The target is phthiocerol/phenolphthiocerol synthesis polyketide synthase type I PpsA from Actinomycetes, possibly a single domain of it.

Target sequence: MSETDLAAYRLTPDLVRSWLVERVADYLRCPAEEIDADAPLTEYGLDSVYAFALCGDIEETLGLTVEPTLLWEADSLAAVAAELVALAGK

Starting nanobody binder, numbered sequentially along the chain: EVQLVESGGGLVQPGRSLTLSCAASGSPVSRLLLGWYRQAPGKQRELVAAIPGGATEYADSVKGRFTISRDNAKNSIYLQMNSLRPEDTALYYCARITLSGGLPDYWGQGTQVTVSS

Backbone model:
Amino acid sequence: MSETDLAAYRLTPDLVRSWLVERVADYLRCPAEEIDADAPLTEYGLDSVYAFALCGDIEETLGLTVEPTLLWEADSLAAVAAELVALAGK
Amino acid sequence: EVQLVESGGGLVQPGRSLTLSCAASGSPVSRLLLGWYRQAPGKQRELVAAIPGGATEYADSVKGRFTISRDNAKNSIYLQMNSLRPEDTALYYCARITLSGGLPDYWGQGTQVTVSS
């Protein structure tokens, strides 16, 4: 199988961000367009009870084991997305 | 356990349209990263379209002709294929993409699309 012809579909930070936004919208039971991926994570309760839900979804769906500190140290969902893509590349 | 079942393939004439369906079970499609891939005879599998988190991405060869969509109520994704060409002939797969490794970790069985006069 040629790696070039089947090159991994590279999920960009923008695409991972879209997935994250949809997860948060689901937790809050609101439309995804109401979620600002650049807003502080505290605006959406992601430094508290939803932190567990999001870490679990990341592990179950994306296949990455992440520590809650990723959420506590990130400025925004956009920053989380970039970090997840970087972690997957290592 | 997630399972993906494709349907809707067939033989069509060039210039016509066809819609493929992929029914998911075991997880809501809104929590999955899904895409359509295809494998033409004698070639490797290639990405056609992906729908990560409701966003859409397309291979350059199909932009403007193919549309991927998702219906959460039916737990399915679709590939609307317009203006079909003979080079679109392939076995089309629905696949689950993960961030780890970047390759799909699960494939459906595939549905054949043949575009011929």

All structures and changes in binding described here come from computation, not from experiment.

The first candidate changes L to I at position 99, in the binder's CDR3. L99 rests against a hydrophobic patch of target L11, V16, L62, L64, L84 and A88, and shares a backbone hydrogen bond with L62. The mutation is predicted to destabilize the complex, and no reliable binding pose emerges. Since the two residues are equal in size, shape is the likely cause: isoleucine branches right beside the backbone and may fit poorly there.

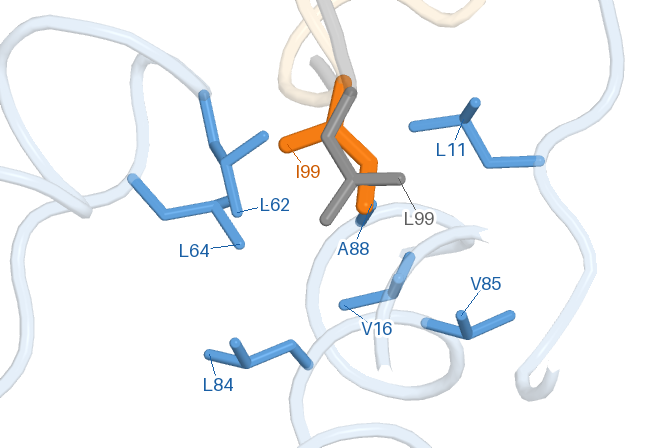
L to I at position 99 near target L11, L62 and L64, with the old side chain gray, the new one orange and target residues blue. These views use one predicted model apiece and draw its polar contacts as dashes; the text follows the consensus of the predictions, so the two can differ.

The next candidate combines A to I at position 50, L to F at 99, G to A at 101 and G to F at 102. In CDR2, A50 touches target Y9. In CDR3, L99 fills the hydrophobic patch, G101 grazes target A8, and G102 pairs its backbone with that of Y9. Together the mutations are predicted to destabilize the complex. The pose is uncertain, and although losing both glycines could restrict the loop, no single mutation can be blamed.

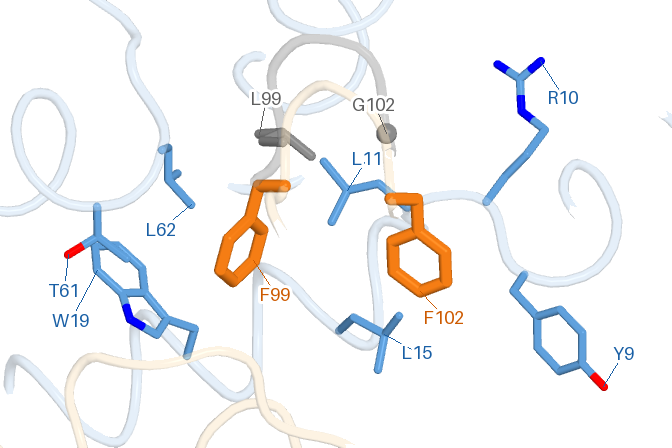
L to F at position 99 and G to F at 102, with target Y9, L11 and L62.

Another candidate changes L to W at position 33, T to G at 98, L to M at 99 and L to W at 103. L33, in CDR1, contacts target W19 and L62. Next to L99 and its patch, T98 lightly touches target L11, T61 and L62, while L103 meets target A8. The predicted complex is less stable, with no dependable pose. Two tryptophans may crowd the interface, but their effects are not isolated.

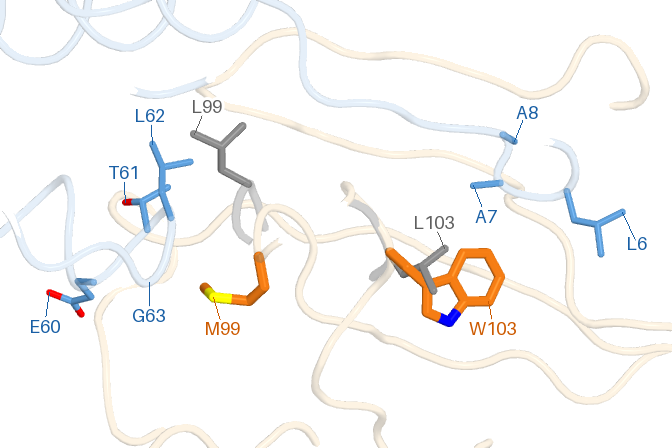
L to M at position 99 and L to W at 103, with target A8, T61 and L62.

T to S at position 98 is then tried alone, removing a methyl group from a residue that only brushes the target. This is predicted to destabilize the complex and leaves the binder's placement unresolved. Such faint contacts do not explain the loss, though threonine may help shape CDR3.

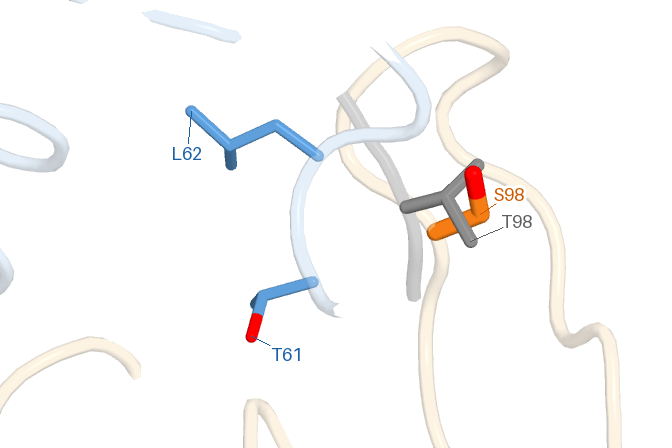
T to S at position 98, beside target T61 and L62.

In CDR1, a candidate changes R to Q at position 31. R31 makes backbone hydrogen bonds to target W19 and T61, and its positive charge lies near that of target R23. The prediction is a destabilized complex without a clear pose. Glutamine should relieve the repulsion, so the result suggests that a positive charge here offers more than it costs.

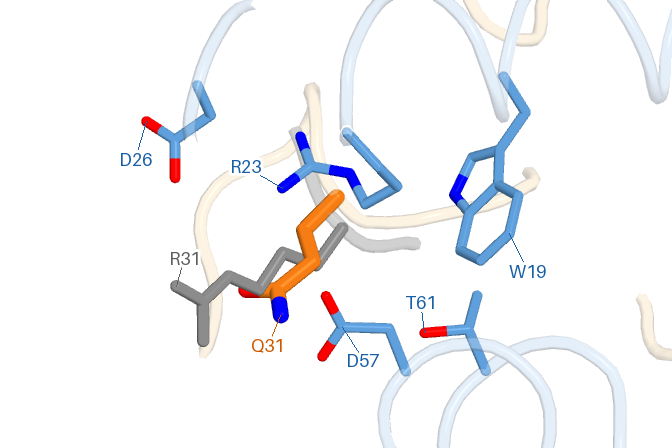
R to Q at position 31, with target W19, R23, D57 and T61.

A to W at position 50 puts a large aromatic ring where a methyl group touches target Y9. The mutation is predicted to destabilize the complex. No trustworthy pose shows why, but tryptophan may be too bulky while its neighbors stay unchanged.

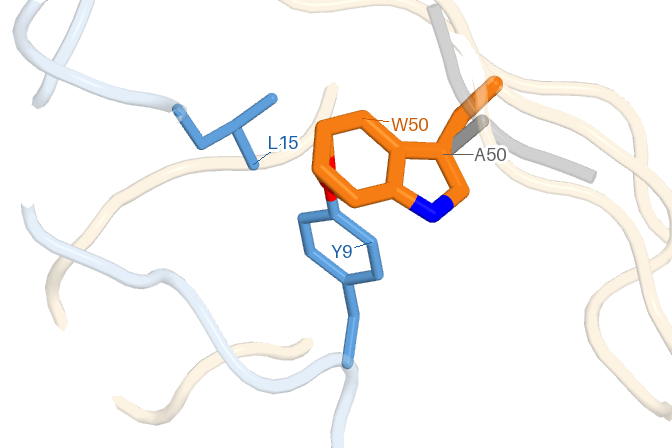
A to W at position 50, near target Y9 and L15.

The following candidate joins A to W at position 50 with P to L at 52, I to M at 97 and L to S at 99. A50 and I97 both touch target Y9, P52 meets target L11 and L15, and L99 occupies the hydrophobic patch. Predicted stability is about unchanged, so the starting design remains the running best.

In a shifted pose, W50 and M97 contact Y9, and L52 reaches target L15, W19 and L62. S99 touches L62 and hydrogen bonds to its backbone but gives up the rest of the patch. Binder R96 gains a hydrogen bond to target E60, while CDR1 loses contacts with W19. Gains and losses appear to cancel.

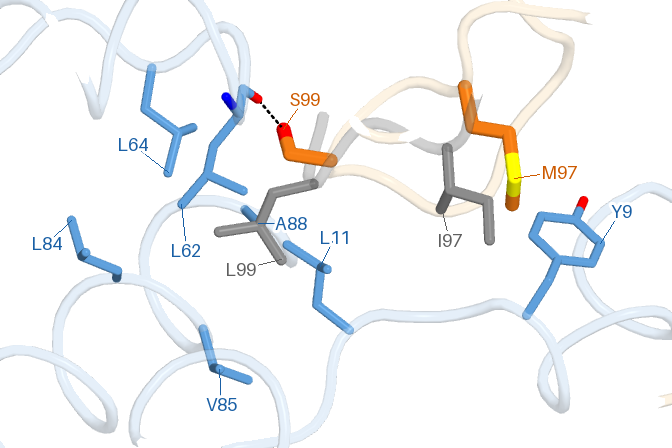
L to S at position 99 and I to M at 97, with target Y9, L11 and L62.

Next come R to K at position 31, P to I at 52, A to N at 55 and P to Q at 104. R31 sits near target R23, P52 lies against target L11 and L15, A55 skims target L15 and S18, and P104 has no lasting contact. This set is predicted to stabilize the complex, and all four mutations enter the running best.

The binder shifts. K31 keeps the backbone bonds to target W19 and T61 and forms a salt bridge with target D57. I52 retains the proline's contacts, N55 hydrogen bonds to S18, and Q104 stays free. Binder R96 gains a bond to the backbone of target E60, while S100 loses its bond to target L62. The new polar pairings plausibly help, though the credit belongs to the set.

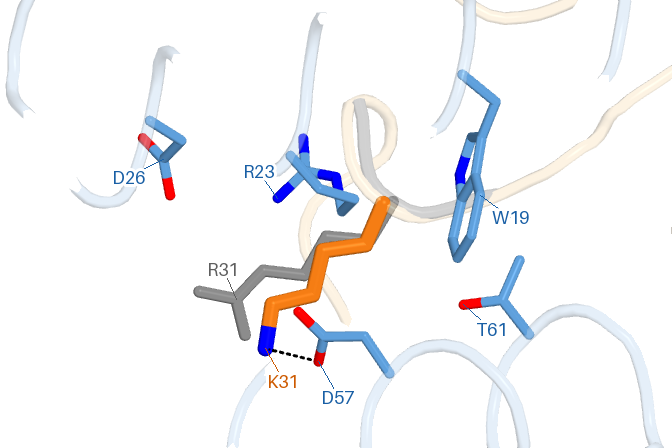
R to K at position 31, with target W19, R23, D57 and T61.

On this new background, K to Q at position 31 replaces the lysine paired with target D57. The complex is predicted to be destabilized, and its pose becomes doubtful. Glutamine has now fared worse than both arginine and lysine, which supports a role for positive charge facing the target's acidic residues.

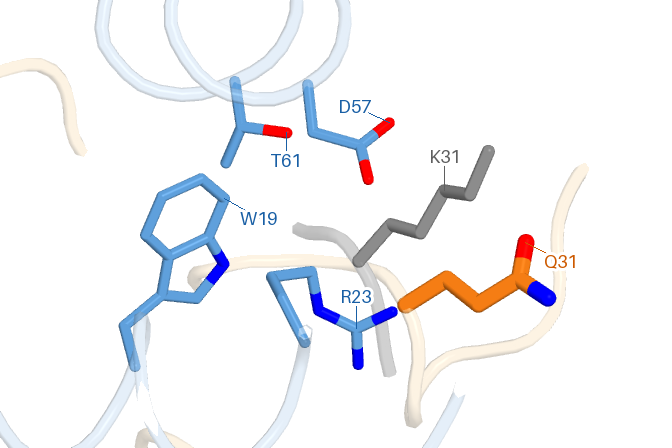
K to Q at position 31, with target R23, D57 and T61.

G to R at position 53 adds a long, positive side chain where CDR2 passes lightly over target S18, W19 and E22. It is predicted to destabilize the complex, with no well-defined pose. Although E22 offers an opposite charge, crowding or repulsion from target R23 may outweigh the attraction.

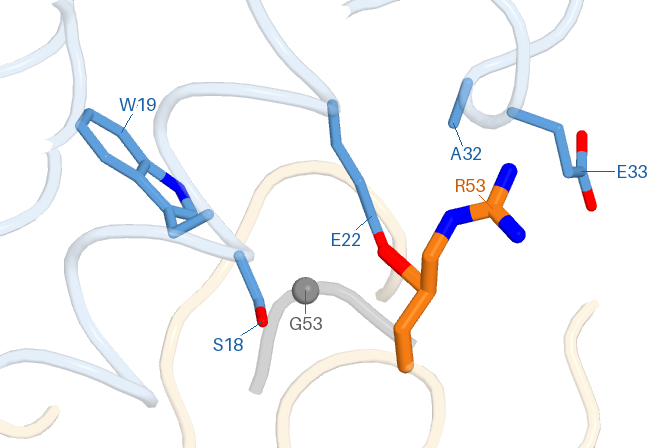
G to R at position 53, near target S18, W19 and E22.

The next candidate changes D to L at position 105, a CDR3 site with no consistent target contact. It is predicted to stabilize the complex greatly and becomes the running best. L105 now lies against target Y9, and as the pose shifts, framework Y37 joins it and binder I52 reaches target W19 and T61. Some CDR1 contacts disappear, including the bridge from K31 to target D57. Exchanging a charge for a hydrophobic side chain probably makes Y9 easier to bury and lets the whole interface settle differently.

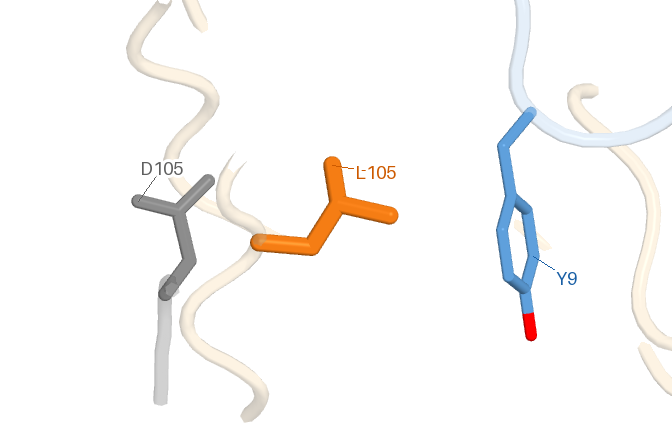
D to L at position 105 beside target Y9, with the old binder laid onto the new pose.

L to P at position 33 alters a CDR1 residue that now contacts target L62. The predicted destabilization is large. P33 touches target T61 instead, binder K31 loses its backbone bond to T61, and binder L103 loses contacts with target Y9 and A88. Proline has a shorter reach and no backbone NH, so it may disturb both the local packing and the neighboring loops.

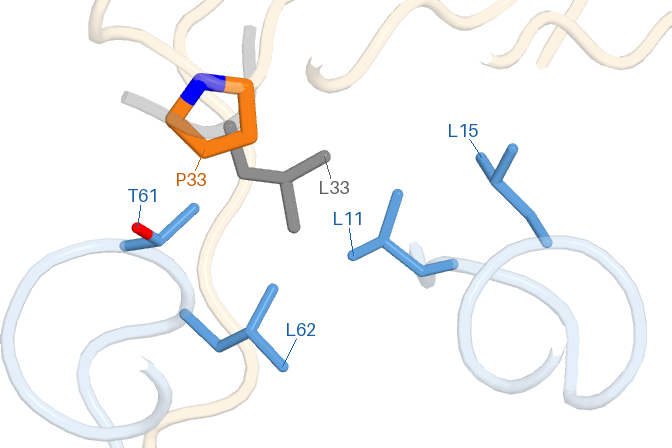
L to P at position 33, with target L11, L15, T61 and L62.

G to M at position 53 replaces a glycine that now just grazes target W19 and E22. This is predicted to destabilize the complex severely. M53 itself makes extensive contact with target L11, L15, V16, W19 and L62, but the pose moves: binder L33 leaves L62, and I52 leaves target W19 and T61. New hydrogen bonds to target E60 do not make up the difference. Methionine seems to compete for a surface that its neighbors already cover, so one well-buried residue can come at the expense of the whole.

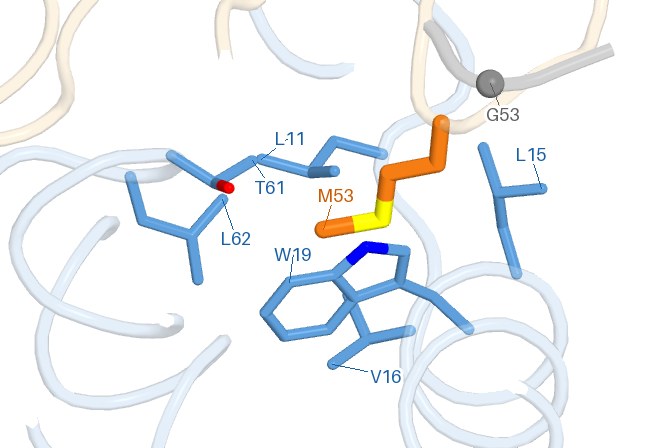
G to M at position 53 near target L15, W19 and L62, with the old binder laid onto the new pose.

G to W at position 102 enlarges a CDR3 residue in slight contact with target L87 and A88. The modelled complex is destabilized. W102 finds no steady partner, and contacts are lost from binder L33, L103 and L105 to target L62, A88 and Y9, respectively. Glycine may permit a loop shape that positions those residues.

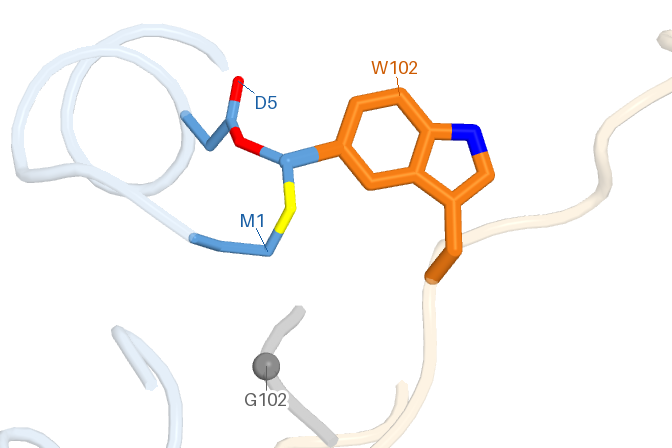
G to W at position 102 with target M1 and D5, the old binder laid onto the new pose.

A further candidate combines L to H at position 32, G to E at 53, L to F at 99 and L to R at 105. L32 brushes target T61, G53 skims target W19 and E22, L99 contacts target L62, L64 and A88, and L105 rests on target Y9. Predicted stability is essentially the same, and the running best is kept.

H32 remains peripheral, E53 forms a salt bridge with target R23, and F99 extends to target L11, V16 and L84. However, R105 hardly reaches Y9, binder K31 loses a salt bridge with target E60, and G54 loses a backbone bond to E22. Helpful and harmful mutations may be masking each other.

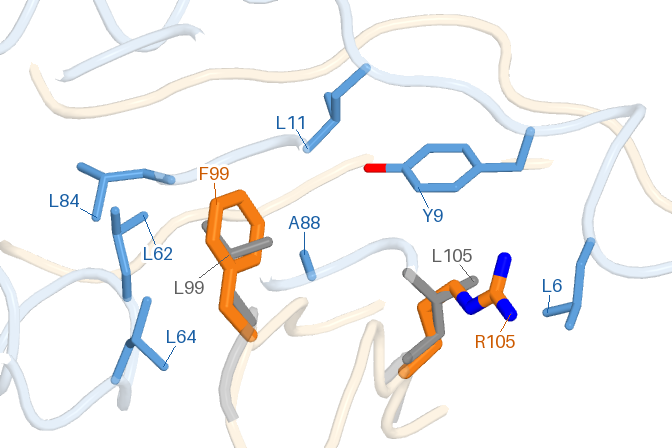
L to F at position 99 and L to R at 105, with target Y9, L11, L62 and L64.

L to F at position 99 is then made alone, replacing the leucine that contacts target L62, L64 and A88. It is predicted to stabilize the complex and is carried forward. F99 keeps those contacts and the backbone bond to L62, and adds target Y9 and L11. As the pose adjusts, binder Q44, T98 and L103 gain contacts with target L6, L62 and A8, respectively, while L105 leaves Y9 and L103 loses its bond to A88. The larger, flat ring probably fills the patch better, a benefit not apparent in either combination that included it.

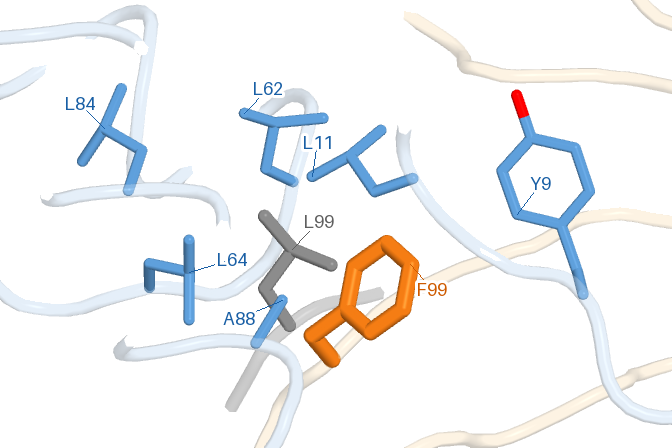
L to F at position 99, with target Y9, L11, L62, L64 and A88.

This candidate is the best overall and is predicted to form a far more stable complex than the starting design. It carries K31, I52, N55, F99, Q104 and L105.

Final sequence: EVQLVESGGGLVQPGRSLTLSCAASGSPVSKLLLGWYRQAPGKQRELVAAIIGGNTEYADSVKGRFTISRDNAKNSIYLQMNSLRPEDTALYYCARITFSGGLQLYWGQGTQVTVSS

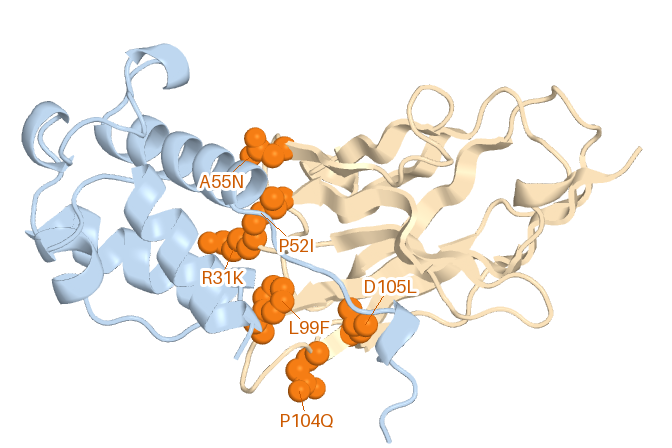
The final complex, with the target pale blue, the binder pale orange and side chains that differ from the start as orange spheres.

Against this target, the predictions favor a hydrophobic center with a polar rim. Binder position 99 does best with phenylalanine, covering target L11, L62, L64 and A88 while its backbone bonds to L62. Target Y9 prefers nonpolar surroundings, supplied by binder L47, A50, I97 and F99. Leucine is strongly favored over aspartate at 105, even though its direct contact does not persist. Binder I52 covers target L15 and W19. At the rim, position 31 favors a positive charge, finally paired with target E60, and N55 hydrogen bonds to target E22, although I52 and N55 are never tested alone.

The predictions disfavor isoleucine at binder position 99, serine at 98, glutamine at 31, proline at 33 and tryptophan alone at 50. They also favor keeping glycine over arginine or methionine at 53, and over tryptophan at 102, where added bulk can cost the contacts that neighboring residues already make.